# Editing a minibinder against a Bacillota glycoside hydrolase

The target was a glycoside hydrolase from Bacillota, possibly a single domain of the full protein.

Target sequence: MISIAKRYMGVHYVFGGSSPSGFDCSGFTMFVFDKMGINLPHTAAGQATLGQSVPKSELQKGDLVFFETYKPGISHVGIYIGEGKFIHASSSKGITVTALSESYYAARYVGATRIIN

Starting binder sequence: RPRAYILYFYEKIKSEKQKEWYLLAAERLLRFHRRKGWLEEDFREALKEVYAMFKDGRFTYEEFKKEFLQ

Co-folded model of the target and the binder:
């Protein structure tokens, strides 16, 4: 799963996008999980309702991590890749790796879910 | 400073309809951001996410309403 996600580093952000021609946040996670045979809804809030809630201290590679960003409620999502980092579609950078400790995302962290054990 | 960032992206949007909706979404984001007490310098990053939705002119009114007018 993580190796699949990393193949798309730098693909630009397109709102509503769910393919290598451009991704938004939930479109990227939806695409990666589709390659694993798992169908996710194309909204961050919808993805947060799936799987089992995971405490931040128990994150494992492949867990979905959720943030409150451009509107009230869960509005951003990425994939935890270990070492305190997640891969996601950034509106400013495209598909990129970011530390959970980065002040912007640390302040906006909501929770995580595990879909694949 | 937040309104300067709002104006900056506003001028980059080509569709007049999208500009109008963008302003409403950006103003709502600013109020939300201030209500949360988040750092003012972080507002530009959140605003880029809103801007990305409007820059290509692809939003319908119903999509805009669903995303921002709850």
């Amino acid at each position: 799963m993580i190796s699949i996600a990393k193949r798309y580093m730098g693909v630009h952000y397109v709102f509503g996008g769910s393919s290598p021609s451009g991704f938004d946040c939930s479109g990227f996670t939806m695409f990666v999980f589709d390659k694993m045979g798992i169908n996710l809804p194309h909204t961050a809030a919808g993805q947060a309702t799936l799987g089992q809630s995971v405490p931040k201290s128990e994150l494992q590679k492949g867990d979905l991590v959720f943030f409150e960003t451009y509107k009230p409620g869960i509005s951003h999502v990425g994939i935890y890749i270990g070492e305190g980092k997640f891969i996601h579609a950034s509106s400013s950078k495209g598909i990129t790796v970011t530390a959970l400790s980065e002040s912007y995302y640390a302040a906006r962290y909501v929770g995580a879910t595990r879909i694949i054990n | 400073r937040p309104r300067a960032y709002i104006l900056y992206f506003y001028e980059k949007i080509k569709s007049e309809k999208q500009k109008e909706w963008y302003l409403l979404a950006a103003e709502r984001l600013l109020r939300f951001h201030r209500r949360k007490g988040w750092l003012e310098e972080d507002f530009r990053e959140a605003l880029k996410e809103v801007y990305a939705m409007f820059k290509d002119g692809r939003f319908t009114y119903e999509e805009f309403k669903k995303e921002f007018l709850q």

All structures and outcomes here were computed, and none was confirmed by experiment.

## 1. H33W, E45A, E49L and F68L

Together, these binder edits, spread over helices 2, 3 and 4, were predicted to be severely damaging. The variant could not be placed reliably on the target, so its contacts were unknown. In the starting design, binder E45 hydrogen-bonded to target S92, and binder E49 to target T69, H76 and S91. Binder F68 lay against target Y70, while binder H33 only grazed target R108. Removing the glutamates' polar groups may have mattered, but no single edit could be blamed.

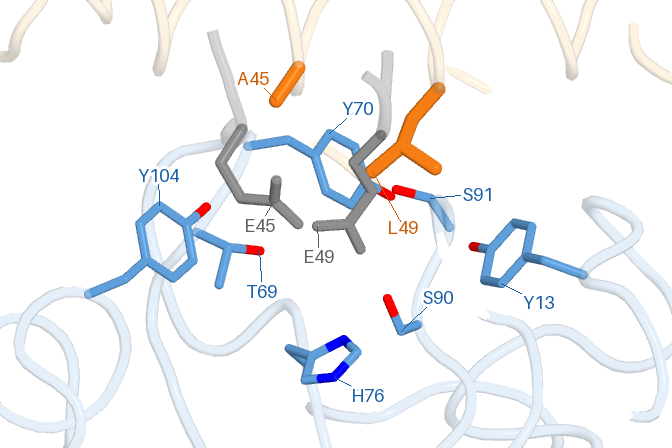
E49L and E45A near target T69, Y70, H76, S91 and Y104, with old side chains in gray, new ones in orange and target residues in blue. Each close-up shows one of several predicted models, with close polar atoms joined by dashes; the discussion ignores those that don't recur across predictions.

## 2. D42W

D42W, in binder helix 3, was predicted to be highly damaging. The aspartate had rested against target Y104 and R108 and formed a salt bridge with the arginine. Tryptophan extended the packing to target S103 and A107, and binder H33 gained a hydrogen bond to R108, but the salt bridge was gone. Pairing with the arginine's charge appeared to be worth more than extra contact area.

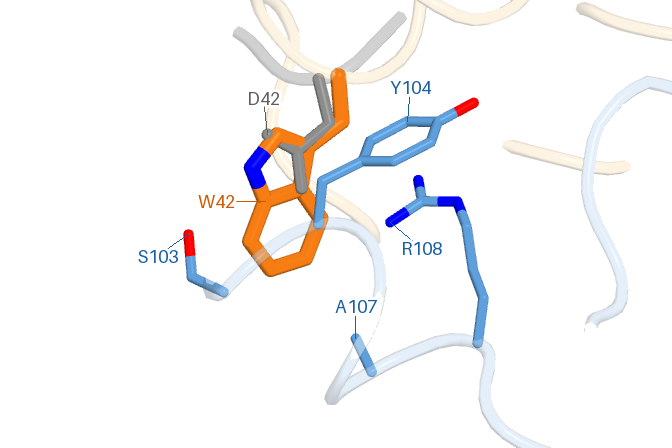
D42W with target S103, Y104, A107 and R108.

## 3. E45R

Reversing the charge in helix 3 with E45R was predicted to be tolerated, with no clear change. Arginine gave up the hydrogen bond to target S92, formed a salt bridge with target E102 and still packed against target Y104. One polar partner seemed able to stand in for another. The starting design remained the best design so far.

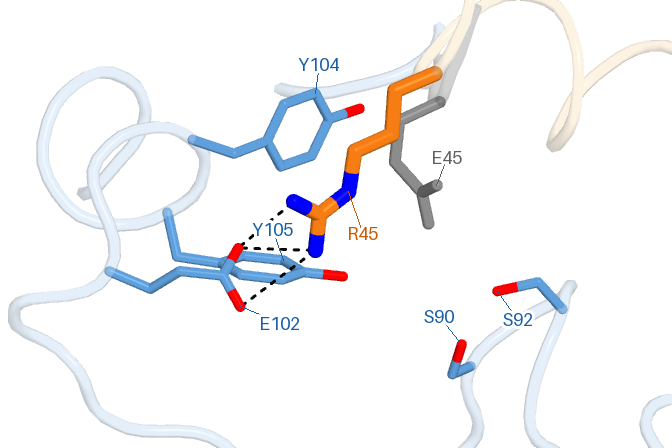
E45R with target S92, E102 and Y104.

## 4. K48R

The prediction for K48R, also in helix 3, was neutral. Lysine had only brushed target S91 and S92, whereas arginine settled against S92. The edit preserved the positive charge, and its closer contact brought no evident benefit, so it was not kept.

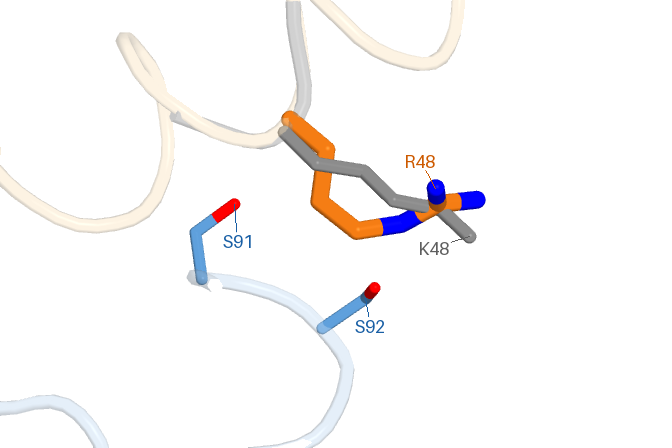
K48R beside target S91 and S92.

## 5. E45A

On its own, E45A was predicted to be strongly damaging. Alanine still touched target Y104 but could not hydrogen-bond to target S92. Neighbouring contacts shifted too: binder A46 lost its backbone hydrogen bond to Y104, and binder E49 lost its hydrogen bond to target T69 and its packing on target Y70. New contacts from binder A52 to target S91 and binder M53 to target Y13 did not compensate. Since glutamate and arginine had both served here, a long polar side chain probably helped seat helix 3.

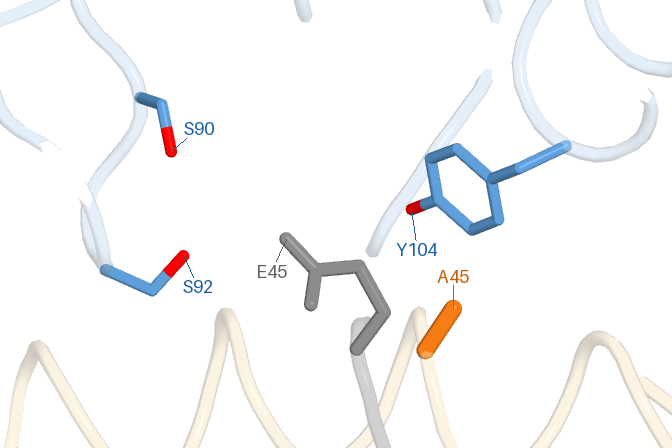
E45A with target S90, S92 and Y104.

## 6. H33Y

In helix 2, H33Y was predicted to be advantageous. Where histidine had scarcely reached target R108, tyrosine packed against it and hydrogen-bonded both to it and to the backbone of target T69. The longer side chain, an aromatic ring tipped with a hydroxyl, plausibly suited the gap between these residues. The gain came even though binder A46 lost its contacts with target Y104. This variant became the best design so far.

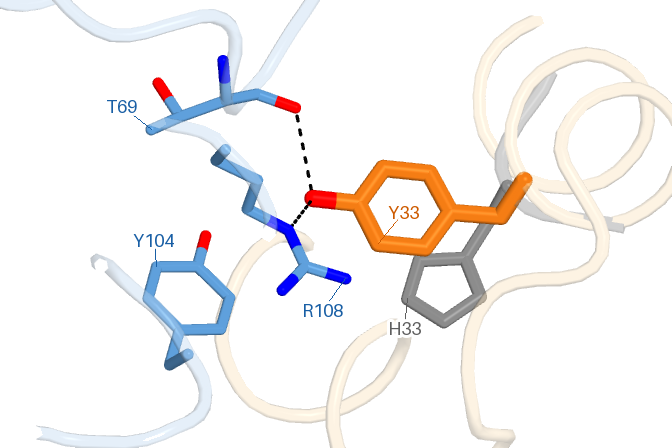
H33Y with target T69, Y104 and R108.

## 7. R3E, E16P, L24I and K48L

This combination was predicted to be tolerated, leaving the outcome essentially unchanged. Binder positions 3, in helix 1, and 16 and 24, in helix 2, had no persistent target contact before or after. L48, like the lysine it replaced, only skimmed the target near S91. Elsewhere, hydrogen bonds formed from the binder A46 backbone to target Y104 and from binder E49 to target H76, while binder E67 stopped packing on target F15. These shifts gave no net benefit, and the edits were set aside.

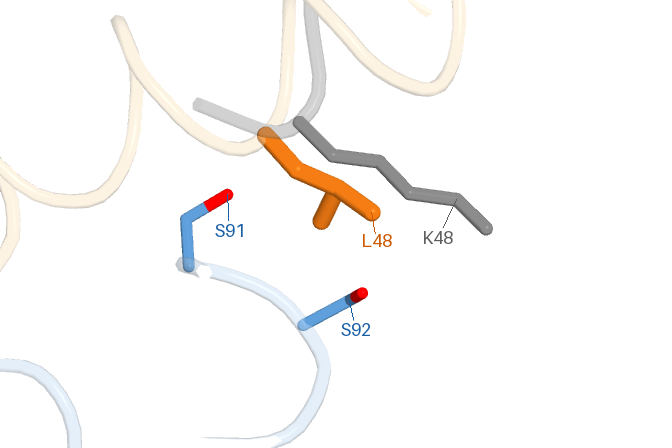
K48L beside target S91 and S92.

## 8. W38K

A heavily damaging effect was predicted for W38K, in the loop between binder helices 2 and 3. Tryptophan had lain against target E68 and R108, but lysine made only glancing contact with target A107. Binder D42 also lost its packing on target Y104, as did binder A52 on target Y13. A flexible, positively charged chain was probably a poor substitute for a flat ring next to an arginine.

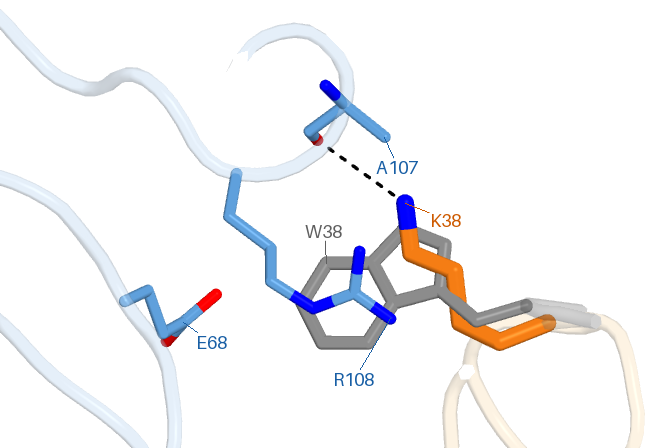
W38K with target E68, A107 and R108.

## 9. F9Y

Adding a hydroxyl in helix 1 through F9Y was predicted to be tolerated, with little effect either way. Neither ring made lasting contact with the target. Binder A46 regained its packing on target Y104, but the best design so far stayed as it was.

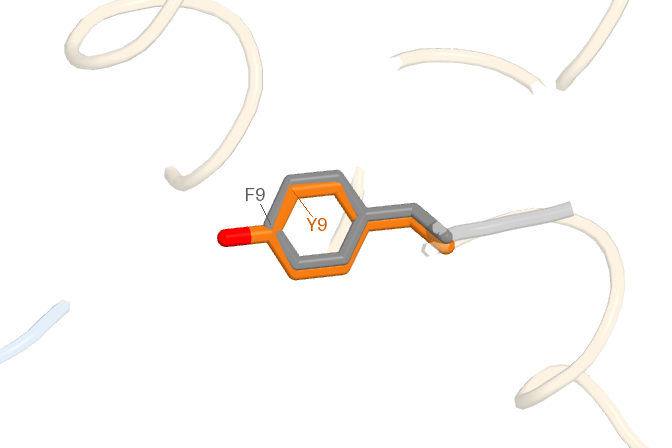
F9Y, with no target residue near enough to be drawn.

## 10. R3E

Taken alone, R3E was predicted to be neutral. This helix 1 position engaged the target with neither arginine nor glutamate, which likely explained why reversing its charge mattered so little. The edit was not retained.

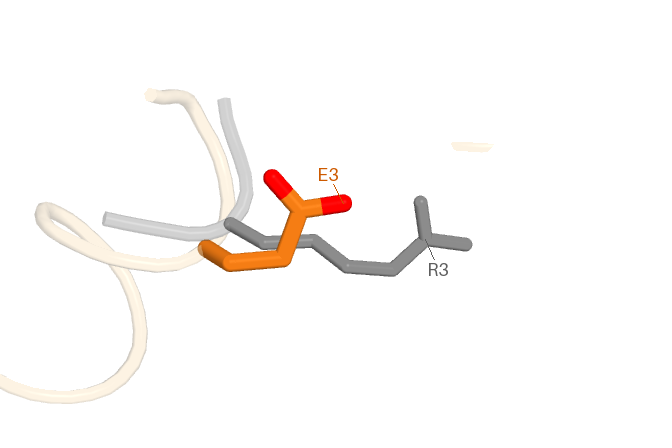
R3E, with no target residue close enough to show.

## 11. F9Y, Y22F, W38Y and K48L

As a group, these edits were predicted to be advantageous. In the binder loop, Y38 kept the tryptophan's packing on target R108 and used its hydroxyl to hydrogen-bond with target E68. Binder positions 9 and 22 stayed out of steady contact, and L48 lightly touched target S91 and S92. Hydrogen bonds appeared from the binder A46 backbone to target Y104 and from binder E49 to target H76. Binder V50 gained packing on target Y70, while binder E67 lost it.

W38Y offered the most direct chemical explanation, particularly as F9Y had been neutral alone and K48L neutral in another combination. However, neither W38Y nor Y22F was tested singly, so the credit belonged to the set. All four edits were carried forward in the best design so far.

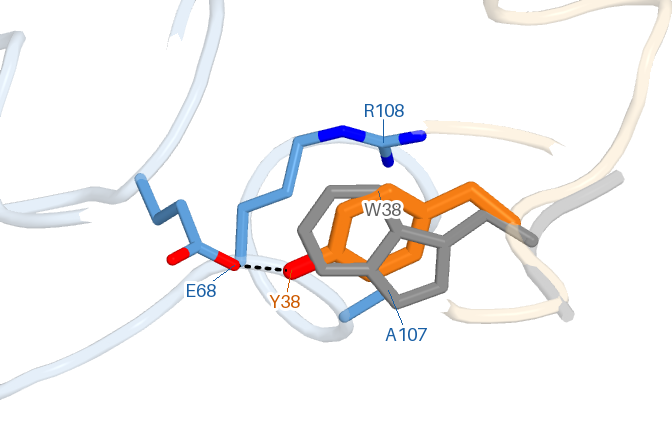
W38Y with target E68, A107 and R108.

## 12. E49Y

E49Y, in helix 3, was predicted to be very damaging. Glutamate had hydrogen-bonded to target T69 and H76, with a backbone hydrogen bond to target S91. Tyrosine packed among target Y13, Y70, H76 and S91 but preserved none of those bonds. Binder A46 also lost its backbone hydrogen bond to target Y104, although binder R58 gained one to the backbone of target F15. The site appeared to prefer a carboxylate that could accept hydrogen bonds over a bulky ring.

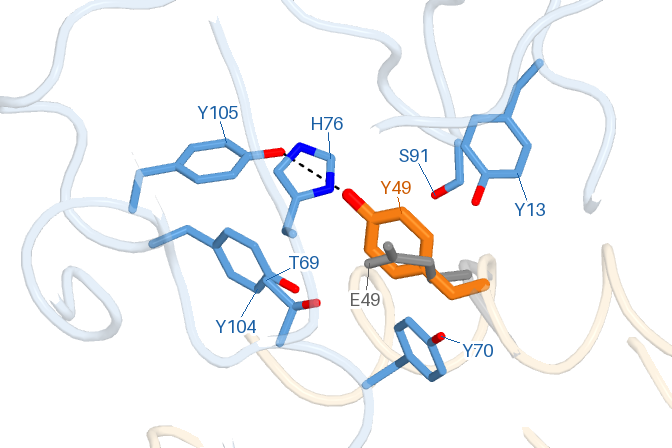
E49Y among target Y13, T69, Y70, H76 and S91.

## 13. Y33D, Y38W, E49H and K66W

The combined effect of these edits was predicted to be severely damaging. Binder D33 formed a salt bridge with target R108 but lacked the tyrosine's packing and its link to the target T69 backbone. Binder W38 returned to packing on target E68 without a hydrogen bond. Binder H49 hydrogen-bonded to target Y13 in place of T69 and H76, and position 66, in helix 4, stayed out of steady contact. Binder A46 traded its backbone hydrogen bond to target Y104 for packing. Several polar links had vanished at once, so their separate costs could not be judged.

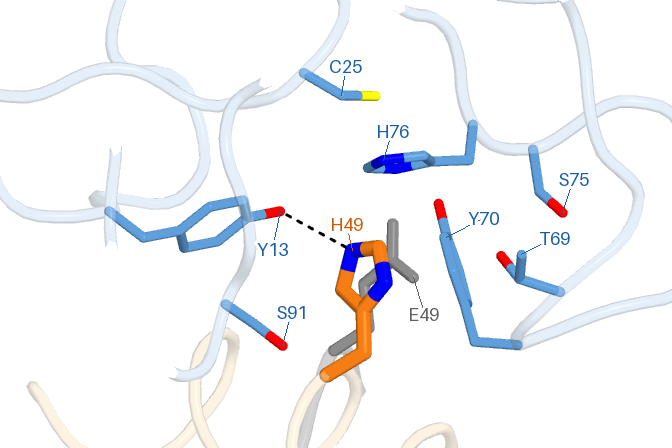
E49H with target Y13, T69, Y70, H76 and S91.

## 14. E16P

By itself, E16P was predicted to be tolerated, with no appreciable change. Neither residue at this helix 2 position held a target contact. Proline often disrupts helices, but no such cost showed in the outcome here. The edit was not adopted.

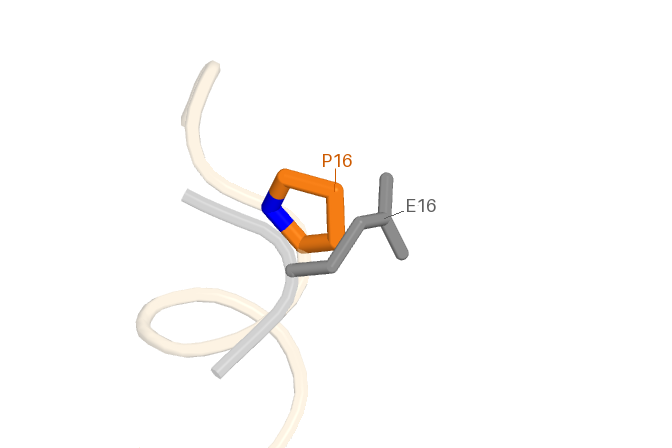
E16P, with no target residue within drawing range.

## 15. Y33R, E45M, A46L and M53L

These edits, the first in helix 2 and the rest in helix 3, were together predicted to be highly damaging. No dependable bound arrangement emerged. Previously, binder Y33 had linked target T69 and R108, binder E45 and A46 had engaged target Y104, and binder M53 had rested on target F15 and Y70. Charge repulsion between binder R33 and target R108, loss of the polar tip at position 45, or crowding by L46 could each have contributed, but these remained conjectures.

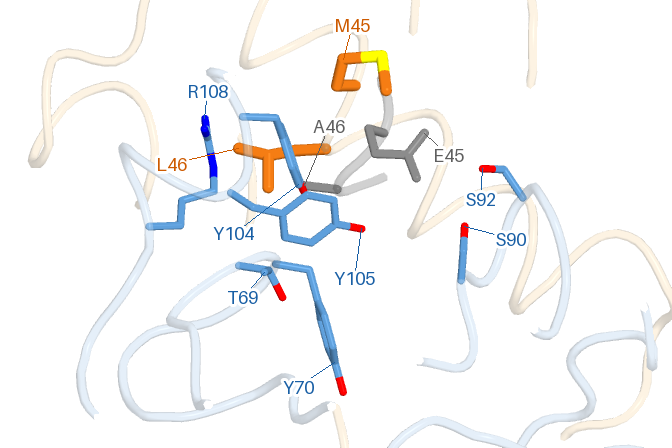
E45M and A46L near target Y70, S92, Y104 and R108.

## 16. E11S

For E11S, in helix 1, the prediction was damaging, though less so than for the earlier losses. Neither side chain made steady contact with the target, and the only shift was that binder E67 regained packing on target Y70. The contacts did not explain the result. Serine favours helices less than glutamate does, so an effect on the binder's own fold was possible.

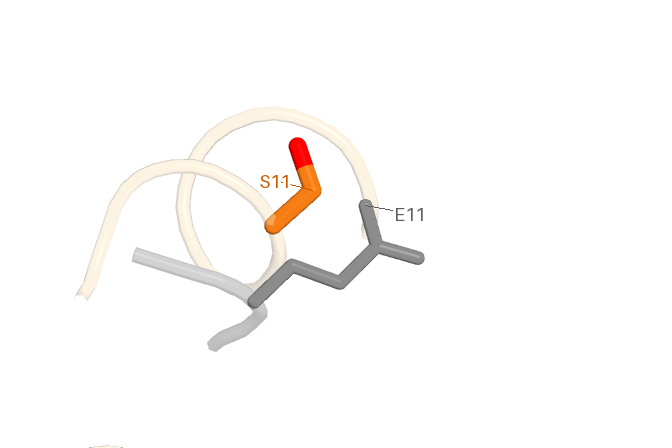
E11S, with no target residue close enough to be drawn.

## 17. F59M

F59M, in the loop between helices 3 and 4, was predicted to be tolerated without gain or loss. Methionine packed against target F15 as phenylalanine had, suggesting that a sizeable hydrophobic side chain sufficed even without a ring. The best design so far kept F59.

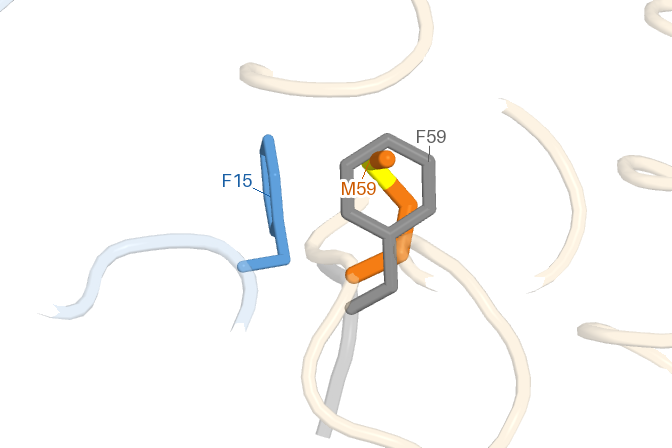
F59M against target F15.

## 18. E41K

The helix 3 charge reversal E41K was predicted to make no real difference. Glutamate had no stable target contact, and lysine merely brushed target S103. The position seemed too peripheral for its charge to matter, and the edit was left out.

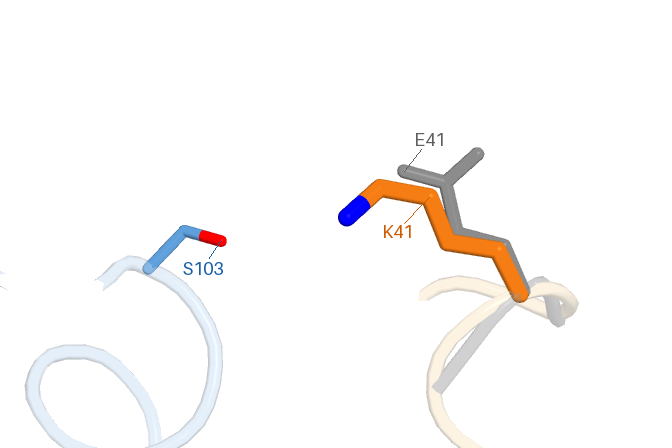
E41K near target S103.

## The best design overall

Variant 11 was the best overall, carrying F9Y, Y22F, H33Y, W38Y and K48L. It was predicted to be far better than the starting design, and its interface was modelled with confidence.

Final binder sequence: RPRAYILYYYEKIKSEKQKEWFLLAAERLLRFYRRKGYLEEDFREALLEVYAMFKDGRFTYEEFKKEFLQ

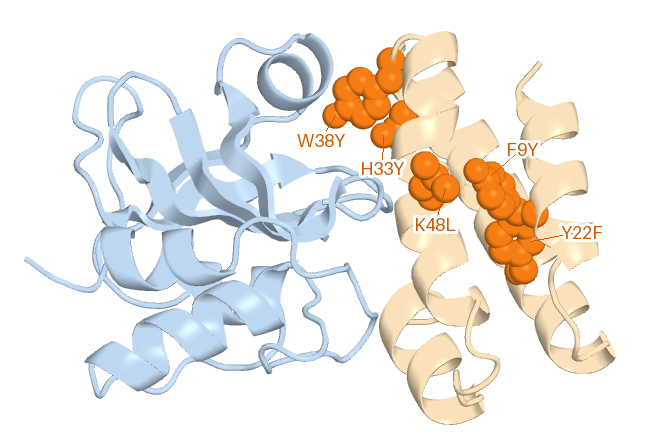
The whole final complex, with the target in pale blue, the binder in pale orange and the side chains that differ from the start as orange spheres.

## What the predictions favoured against this target

Around target E68, T69 and R108, the predictions favoured aromatic rings with polar tips, supported by an acidic side chain. Tyrosine at binder position 33 was the only edit to give a gain by itself. Position 38 suited an aromatic residue, and tyrosine there belonged to the other improved variant. Binder D42 supplied a salt bridge to target R108. Lysine at 38 and tryptophan at 42 were edits to avoid.

Along helix 3, polar contacts appeared more valuable than added bulk. Glutamate was favoured at binder position 49, facing target T69, H76 and S91, and every variant that replaced it fared much worse, although only tyrosine was tested alone. Position 45 called for a long polar side chain of either charge, and alanine there was costly.

Target Y13, F15 and Y70 offered an aromatic surface, covered by binder L29, V50, A52, M53, F59 and F68. Only position 59 was varied alone, and it accepted methionine. Binder F32, K36 and E67 completed the interface around target E68 to P72 but were never edited. Peripheral positions such as binder 41 and 48 were permissive, whereas E11S showed that an edit could be predicted to do harm without touching the target.